Researcher: What surface does the binder cover on this target, translation elongation factor Ts from Actinomycetes?

The target sequence: MAAITAALIKQVREDTGAGMMDVKKALTEAEGDVARAKEIIRAKGIQAAGKREGRKAQEGTIASKVIESAEGQTGYAVELNSETDFVAKTPKFVEFADTVLGYAVAADANNADELLASNAEDGTVKVAVEEAAALFGEHVKVGQFAKISGPDVEIYAHKK

The starting binder, a 64-residue minibinder: QRRRRREFAILIVYDEETGKYLVPGIAIIAPPPEIIPLNVLRRVTREQLEEIIRRAEEWAEANQ

Predicted structure:
């Protein structure tokens, strides 16, 4: 067992650019193994950001909103992916992304896994997303997810 | 190369105690990190936030 020291936290933070809390969590999960902690941070960063530089593109759209909450306001954003940009642009796909966002809000989901496990109209969100493939004729999945709470939450969104 | 629609959303909370912003965000076809360093759980100044938004918009518009 390797101790998690301030020096280890600093090293991983400098090497990855990750925030202090994320570095500490990764080192704890990796039991002090720096290489494993960096891999955990890298993997989570890829998933959370939906970044795929150098990978085949995953198309989709983003749904987002701010709601009133106990902390003042809570902002949610969810990525819904399709195989093609053509499907991602359709009004029905955009509407489904807003529906999935609504499930995230109702469940107060903290991440994509919690969202997928939460309730939809006729089962789980995971099932609803899986069944959407038949509607759209393409694979559909939940991608990245973001949530933040505070007294005044803003969302800057770019949509074409 | 076919044109792709690029979207992003940045969630922004101002932290009065530090005078900085928390800016978790997501993007379709994520930008290179060196252009848009959307590292989660990082606090940034107002100027840094404006630069992140500016570079994100440039990235999104560059691939029309």
């Amino acid at each position: 067992m390797a101790a998690i020291t301030a020096a280890l936290i600093k090293q991983v933070r400098e090497d990855t650019g990750a925030g202090m809390m994320d570095v500490k969590k990764a080192l704890t999960e990796a039991e002090g193994d720096v290489a494993r902690a960096k891999e955990i941070i890298r993997a989570k960063g890829i998933q959370a950001a939906g970044k795929r530089e150098g990978r085949k593109a995953q198309e989709g759209t983003i749904a987002s909103k701010v709601i009133e909450s106990a902390e003042g306001q809570t902002g949610y954003a969810v990525e819904l992916n399709s195989e093609t940009d053509f499907v991602a642009k359709t009004p029905k796909f955009v509407e489904f992304a807003d529906t999935v966002l609504g499930y995230a809000v109702a469940a107060d989901a903290n991440n994509a896994d919690e969202l997928l496990a939460s309730n939809a109209e006729d089962g789980t969100v995971k099932v609803a997303v899986e069944e959407a493939a038949a509607l759209f004729g393409e694979h559909v999945k939940v991608g990245q997810f973001a949530k933040i709470s505070g007294p005044d939450v803003e969302i800057y969104a770019h949509k074409k | 190369q076919r044109r792709r629609r690029r979207e992003f959303a940045i969630l922004i909370v101002y932290d009065e105690e530090t005078g900085k912003y928390l800016v978790p965000g997501i993007a379709i076809i994520a930008p290179p990190p060196e252009i848009i360093p959307l590292n989660v759980l990082r606090r940034v100044t107002r100027e840094q936030l404006e630069e992140i938004i500016r570079r994100a918009e440039e990235w999104a518009e560059a691939n029309q």

Modeller: It covers the edge and one face of a β-sheet. The binder's first strand pairs with the target strand running from Glu154 to His158. Its two strands lay side chains on a largely hydrophobic patch around target Ile62, Ala77 and Ile148, while its helix rests on Tyr156 and His158. Every structure here, and every gain, loss or tie, is computed rather than measured.

Researcher: Each step mutates the parent sequence, the best binder so far. Take Arg5→Ser, Leu41→Ile and Glu57→Lys. Arg5 hydrogen-bonds to target Thr61 and lies against Lys89 and Lys160, Leu41 has no steady contact, and Glu57 hydrogen-bonds to Tyr156 and His158. What happens?

Modeller: Predicted affinity is about the same, so the parent stays. Ser5 makes a backbone hydrogen bond to target Asp85, and Lys57 simply leans on Tyr156. The original hydrogen bonds appear dispensable, at least in this combination.

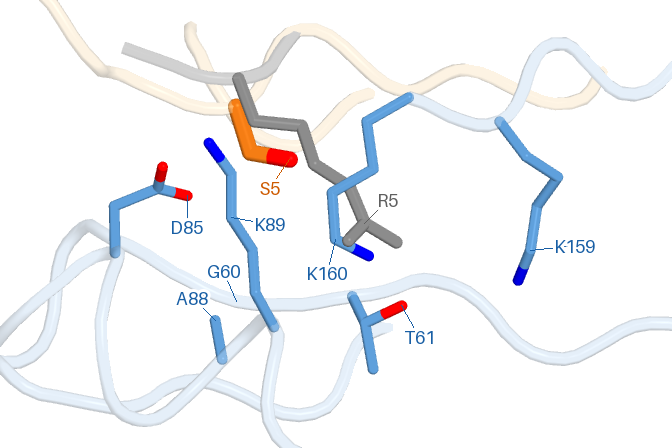
Arg5→Ser near target Thr61, Asp85 and Lys89, with the old side chain gray, the new one orange and target residues blue. The close-ups each come from a single predicted structure, whose polar contacts are dashed; some don't hold up in repeat predictions, and the text doesn't count them.

Researcher: What about Phe8→Tyr, Val13→Ala and Ile26→Val? Phe8 sits on target Tyr156 and His158, Val13 on Ile148 and Val153, and Ile26 on Ile62, Ala77, Val78 and Gln144.

Modeller: The variant scores below the parent. Tyr8 loses Tyr156, Ala13 loses Val153, and Val26 trades Val78 for Phe145 and Ala146. Looser packing may be responsible, but no single mutation can be blamed.

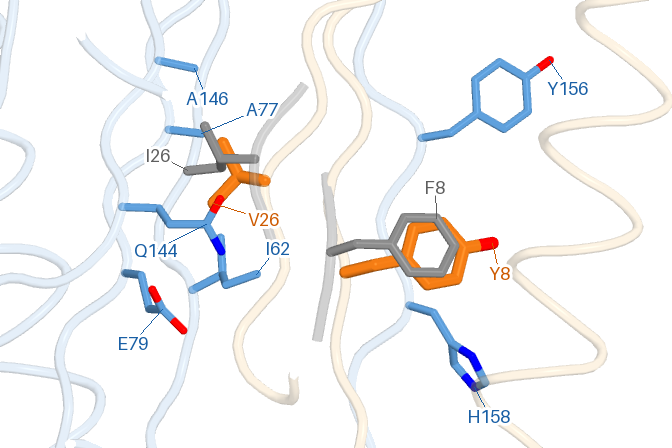
Ile26→Val and Phe8→Tyr with target Ile62, Ala77, Tyr156 and His158.

Researcher: Then Leu11→Ile, Val13→Phe and Ala30→Tyr? Leu11 nestles among target Gly75, Tyr76, Ala146, Lys147, Ile148 and Ile155. Val13 touches Ile148 and Val153, while Ala30 has no lasting partner.

Modeller: This is far less likely to bind, by the model, and no reliable complex emerges. Isoleucine branches nearer the backbone than leucine and might fit that pocket poorly, or phenylalanine might crowd target Ile148.

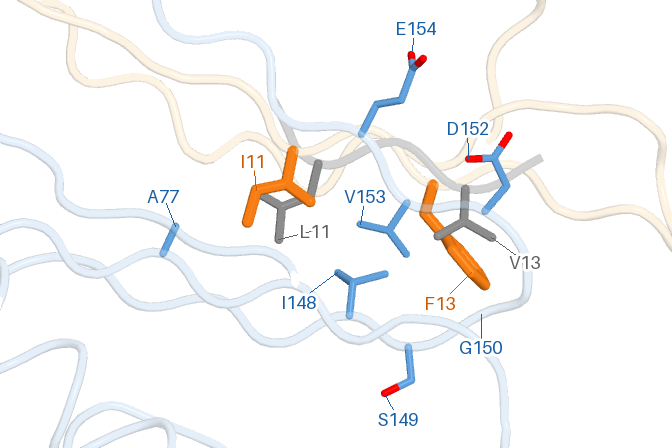
Leu11→Ile and Val13→Phe beside target Ala77, Ile148 and Val153.

Researcher: How do Arg6→His, Phe8→Leu and Gly25→Lys fare? Arg6 grazes target His158 and Lys160, Phe8 lies on Tyr156 and His158, and Gly25 makes no stable contact.

Modeller: Predicted affinity is much lower, and the binder's placement is uncertain. Leucine removes a flat ring from between aromatic neighbours, and replacing glycine could strain the binder's second strand.

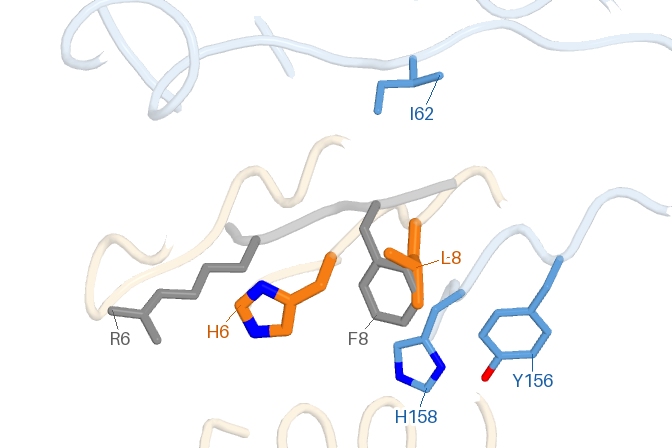
Phe8→Leu and Arg6→His with target Ile62, Tyr156 and His158.

Researcher: Consider Val13→Tyr, Ile26→Tyr and Pro33→Glu. Val13 and Ile26 rest on the target's hydrophobic patch, at Ile148 and around Ala77 respectively. Pro33 has no regular contact.

Modeller: They are expected to reduce affinity sharply, leaving no trustworthy pose. Either tyrosine may be too bulky for a space that held a compact aliphatic side chain.

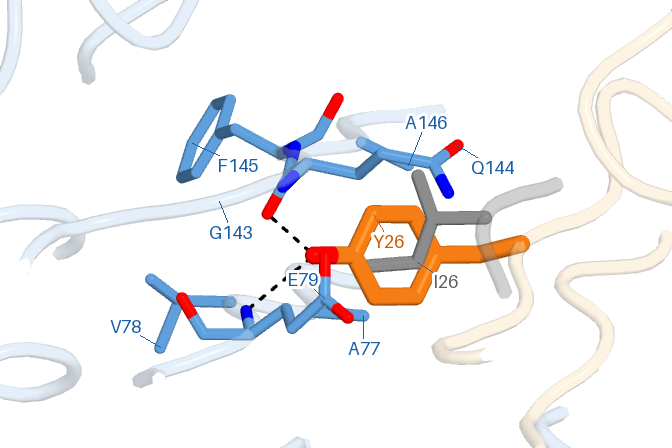
Ile26→Tyr among target Ala77, Val78, Gln144 and Ala146.

Researcher: And Ala27→Val, Ile28→Glu and Glu61→Lys? Ala27's backbone bonds to target Gln144, Ile28 covers Gly60, Thr61, Ile62 and Glu79, and Glu61 touches His158 and forms a salt bridge with Lys160.

Modeller: The set is predicted to impair binding severely, with no dependable arrangement of the chains. Charge repulsion is plausible, since Glu28 would face target Glu79 and Lys61 would face target Lys160.

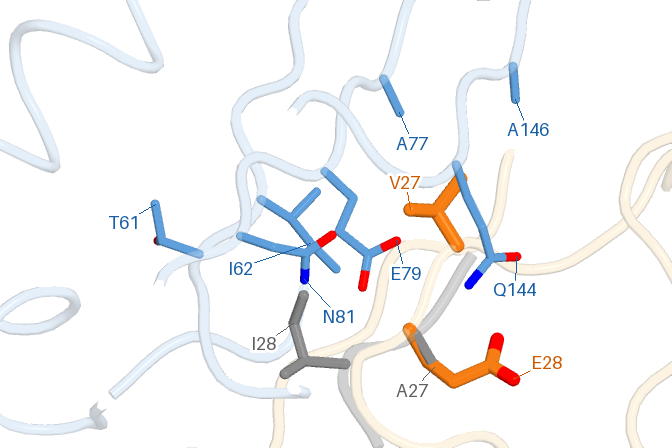
Ile28→Glu and Ala27→Val near target Ile62, Glu79 and Gln144.

Researcher: What of Val13→Gln, Leu22→Phe and Ile26→Leu? Val13 and Leu22 both meet target Ile148, and Ile26 spans Ile62, Ala77, Val78 and Gln144.

Modeller: Predicted affinity is lower. The binder shifts: Gln13 touches target Ile148 and Gly150, Phe22 only brushes Ile148, and Leu26 reaches Ala146 but leaves Ile62 and Val78. Binder Tyr14 gains a backbone bond to Asp152, which apparently cannot offset the poorer packing.

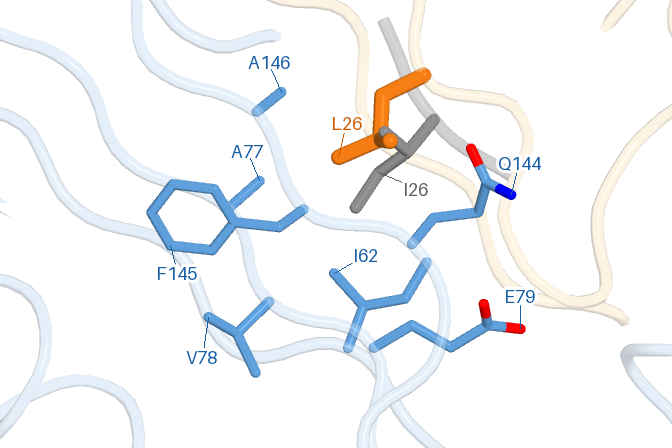
Ile26→Leu with target Ile62, Ala77, Val78 and Ala146.

Researcher: Suppose the step is Arg5→Leu, Ile10→Glu and Ala27→Pro. Arg5 bonds to target Thr61, while Ile10 and Ala27 bond through their backbones to Tyr156 and Gln144.

Modeller: That scores far below the parent and gives no credible complex. Proline lacks an amide hydrogen and could disrupt the second strand. Glutamate also suits a strand less well than isoleucine.

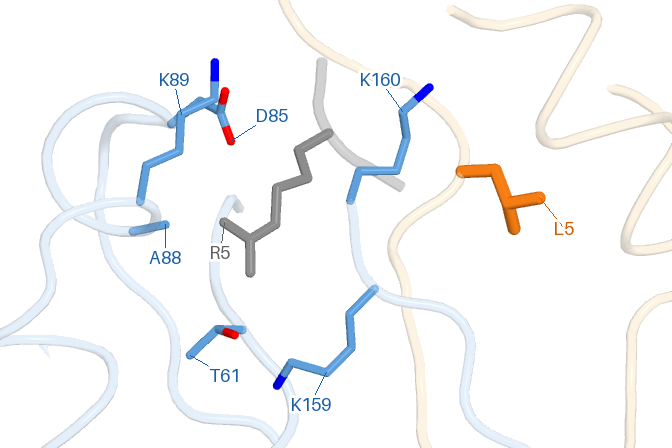
Arg5→Leu, overlaid on the parent's pose, near target Thr61, Lys89 and Lys160.

Researcher: How about Phe8→Lys, Ala9→Ser and Ala30→Phe? Phe8 packs against target Tyr156 and His158, Ala9 lightly touches Ile62, Ala77 and Ile155 to Ala157, and Ala30 has no consistent contact.

Modeller: By the model, binding is much less likely, and the pose is unresolved. Again the ring at position 8 is gone, and serine brings a hydroxyl into mostly nonpolar surroundings. Either could contribute.

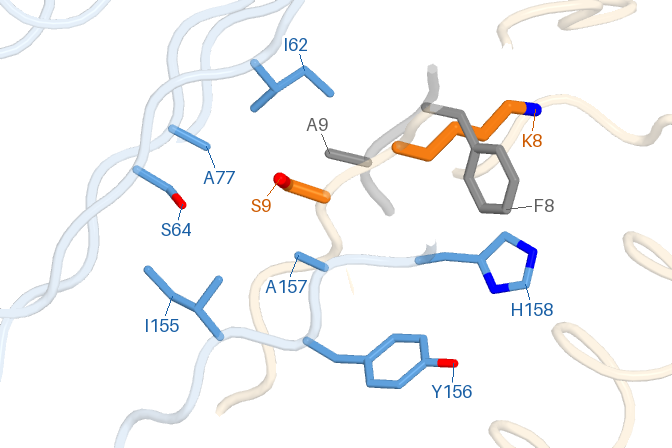
Ala9→Ser and Phe8→Lys with target Ile62, Ala77, Tyr156 and His158.

Researcher: What follows from Glu7→Trp, Ala9→Ile and Asn39→Leu? Glu7 hydrogen-bonds to target Thr61 and the Ile62 backbone and pairs with Lys159. Ala9 skims the sheet, and Asn39 has no steady partner.

Modeller: A large drop in affinity is predicted, without a settled pose. Tryptophan cannot reproduce the carboxylate's interactions, and a branched residue at position 9 may push the sheets apart.

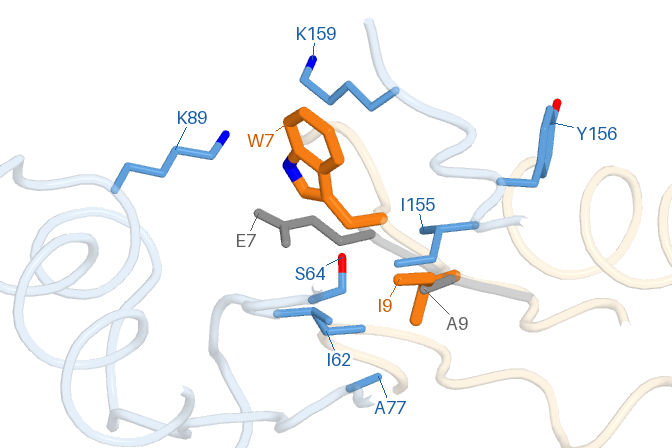
Glu7→Trp and Ala9→Ile near target Ile62, Ala77 and Lys159.

Researcher: Take Leu22→Met, Val40→Ile and Ile53→Ser. Leu22 touches target Ile148, Val40 has no stable contact, and Ile53, in the helix, lies on Tyr156.

Modeller: The variant scores well below the parent, and the model cannot place it reliably. Serine would strip hydrophobic cover from target Tyr156 and might loosen the binder's own fold.

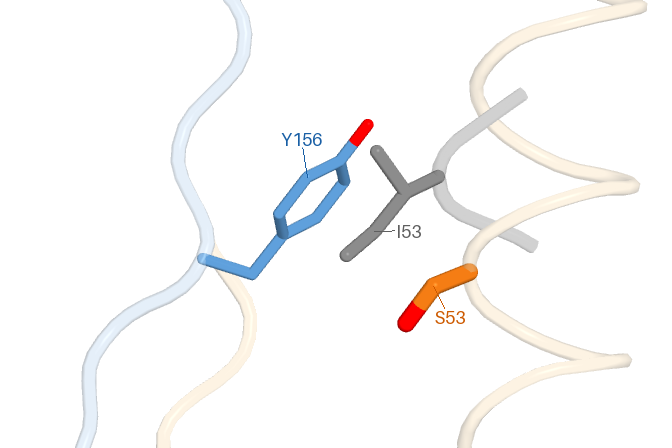
Ile53→Ser beside target Tyr156.

Researcher: And Arg3→Lys, Val13→Pro and Val40→Arg? Arg3 only brushes target Asp85, Val13 meets Ile148 and Val153, and Val40 has no lasting contact.

Modeller: These are expected to reduce affinity greatly, and no convincing complex forms. Proline could distort the very strand that pairs with the target.

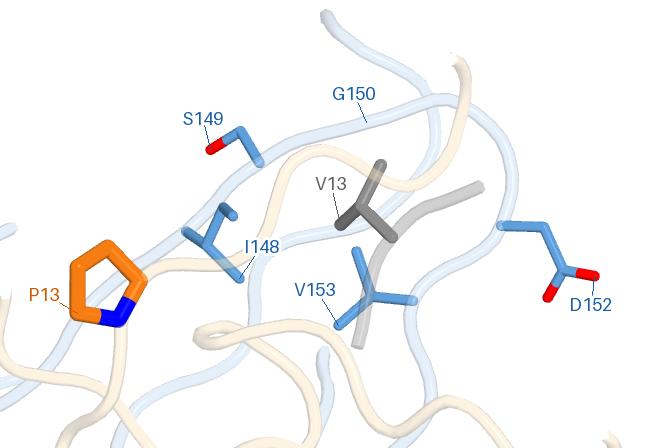
Val13→Pro, overlaid on the parent's pose, with target Ile148, Asp152 and Val153.

Researcher: What about Arg5→Leu, Val13→Ala and Pro24→Lys? Arg5 contacts target Thr61, Lys89 and Lys160, Val13 contacts Ile148 and Val153, and Pro24 sits on Ile148.

Modeller: Predicted affinity is higher, and this becomes the parent sequence. Leu5 lies against target Lys89, Ala13 keeps Ile148, and Lys24 meets Ala146. Binder Tyr14 gains a backbone bond to Asp152, and binder Arg2 a salt bridge to Asp85. Longer strand pairing and less positive charge beside Lys89 may help. Leu5 and Ala13 each appeared in a lower-scoring variant, so their companions evidently matter.

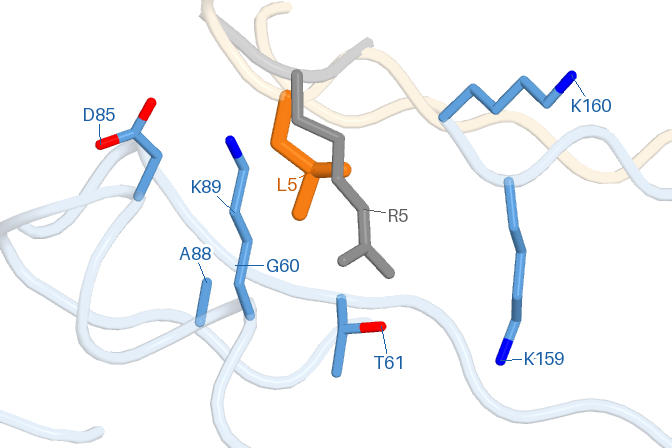
Arg5→Leu near target Thr61, Asp85, Lys89 and Lys160.

Researcher: On that parent, how do Arg4→Glu, Leu5→Tyr and Leu11→Trp fare? Arg4 grazes target Glu59 and Asp85, Leu5 touches Lys89, and Leu11 fills the pocket between Tyr76, Ala146, Ile148 and Ile155.

Modeller: They are predicted to impair binding badly, leaving the pose undetermined. Tryptophan probably overfills the pocket, and Glu4 would approach acidic target residues.

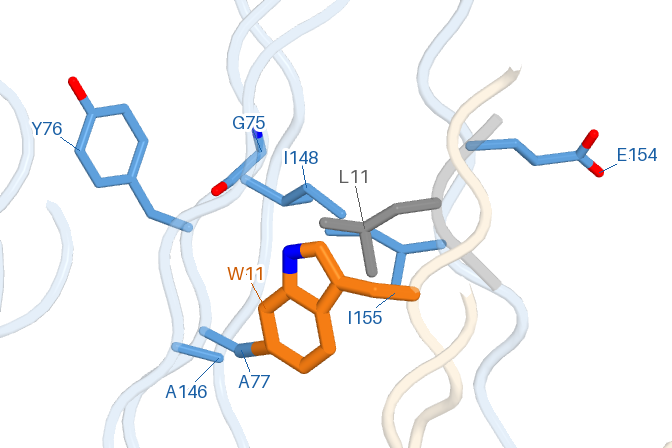
Leu11→Trp among target Tyr76, Ala146, Ile148 and Ile155.

Researcher: Then Glu7→Arg, Lys24→Ile and Ala60→Gly? Glu7 bonds to target Thr61 and Ile62 and touches Lys159, Lys24 meets Ala146, and Ala60 rests on His158.

Modeller: Predicted affinity is far lower. The binder moves, Arg7 retains only its contact with target Lys159, and Gly60 leaves His158, though Ile24 keeps Ala146. Losing the glutamate's hydrogen bonds while adding a like charge beside Lys159 is a likely cause, and glycine may weaken the helix.

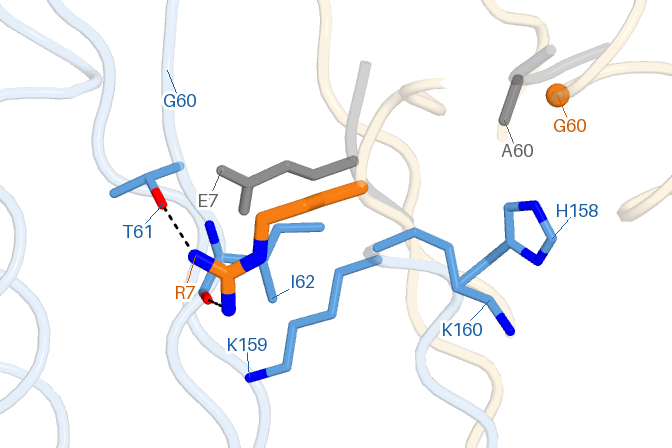
Glu7→Arg and Ala60→Gly with target Thr61, Ile62, His158 and Lys159.

Researcher: Consider Ala9→Glu, Ile12→Ala and Glu57→Asp. Ala9 skims target Ile62 and its neighbours, Ile12 pairs by backbone with Glu154, and Glu57 bonds to Tyr156 and His158.

Modeller: This scores below the parent. Ala12 and Asp57 preserve those hydrogen bonds, and Glu9 adds one to target Ser64 plus a salt bridge to Lys159. However, binder Leu11 loses Tyr76 and Lys147. Partly burying a charge against target Ile62 and Ile155 may cost more than the new bonds return.

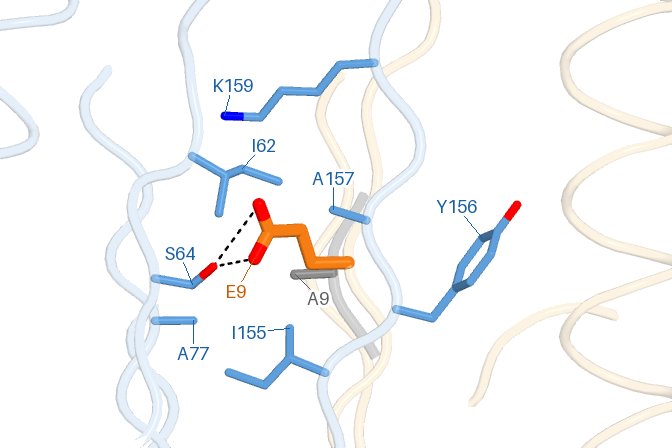
Ala9→Glu with target Ile62, Ser64, Ile155 and Lys159.

Researcher: What of Ile29→Pro, Glu34→Asn and Glu57→Asp? Ile29 brushes target Gln58 and Glu59, Glu34 has no regular contact, and Glu57 bonds to Tyr156 and His158.

Modeller: The combination is expected to enhance affinity and becomes the parent sequence. Asp57 holds target Tyr156 but not His158, binder Arg2 loses its salt bridge, and Pro29 and Asn34 make no steady contact. The contacts do not explain the gain, though proline might stiffen the binder's loop.

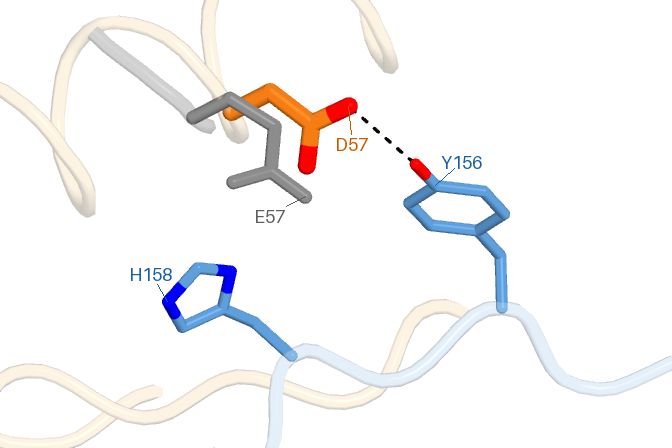
Glu57→Asp beside target Tyr156 and His158.

Researcher: And Phe8→Trp, Ile12→Phe and Gln64→Asp? Phe8 lies on target Tyr156 and His158, Ile12 pairs with Glu154, and Gln64 grazes His158 and Lys160.

Modeller: It is less likely to bind, by the model. Trp8 keeps its partners, Phe12 leans on target Glu154, and Asp64 forms a salt bridge with Lys160. But binder Ala13 moves from Ile148 to Val153, and Tyr14 loses Asp152. The larger rings may disturb the strand pairing.

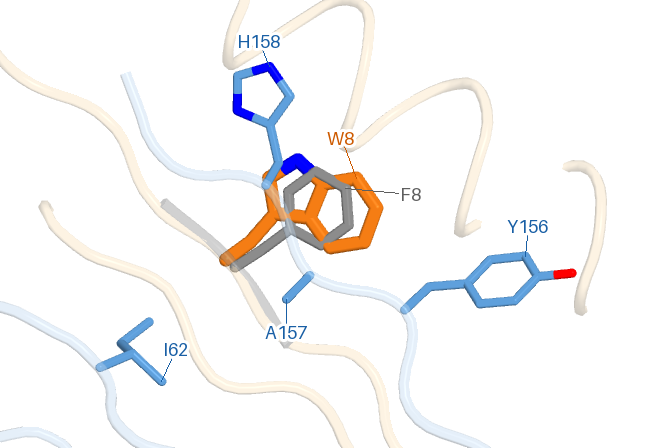
Phe8→Trp with target Ile62, Tyr156 and His158.

Researcher: Which design is best overall?

Modeller: The one carrying Arg5→Leu, Val13→Ala, Pro24→Lys, Ile29→Pro, Glu34→Asn and Glu57→Asp. It scores far above the start, with a confidently predicted interface.

Its sequence: QRRRLREFAILIAYDEETGKYLVKGIAIPAPPPNIIPLNVLRRVTREQLEEIIRRADEWAEANQ

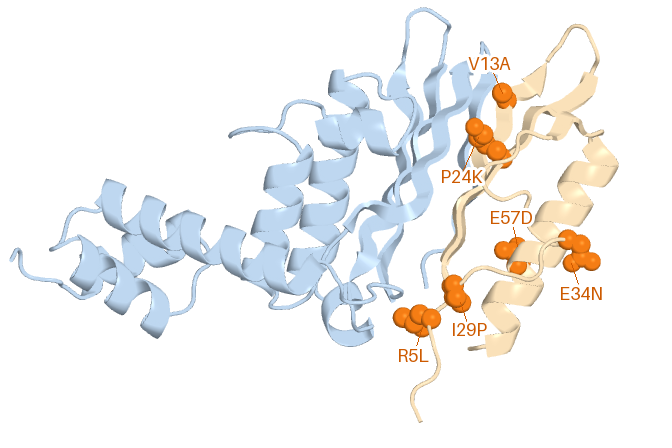
The whole final complex, target pale blue and binder pale orange, with side chains that differ from the start as orange spheres.

Researcher: So what does this target want from a binder?

Modeller: Because mutations came in groups, individual preferences are inferences. The predictions favor a strand whose backbone at binder positions 8, 10, 12 and 14 pairs with target His158, Tyr156, Glu154 and Asp152. They favor closely fitted aliphatic side chains on the sheet: Leu11 in the pocket by target Ile148 and Ile155, Ile26 and Ile28 around Ile62, and small residues at positions 9 and 13. Binder Phe8 and Ile53 cover target Tyr156, and Glu7 supplies a carboxylate to Thr61 and the Ile62 backbone. Positions 5 and 57 appear more forgiving.

The predictions argue against new prolines in the strands, bulky rings at binder positions 11, 13 or 26, charges on the hydrophobic patch, and like charges facing each other. They favor preserving strand pairing and snug packing over adding salt bridges at the rim.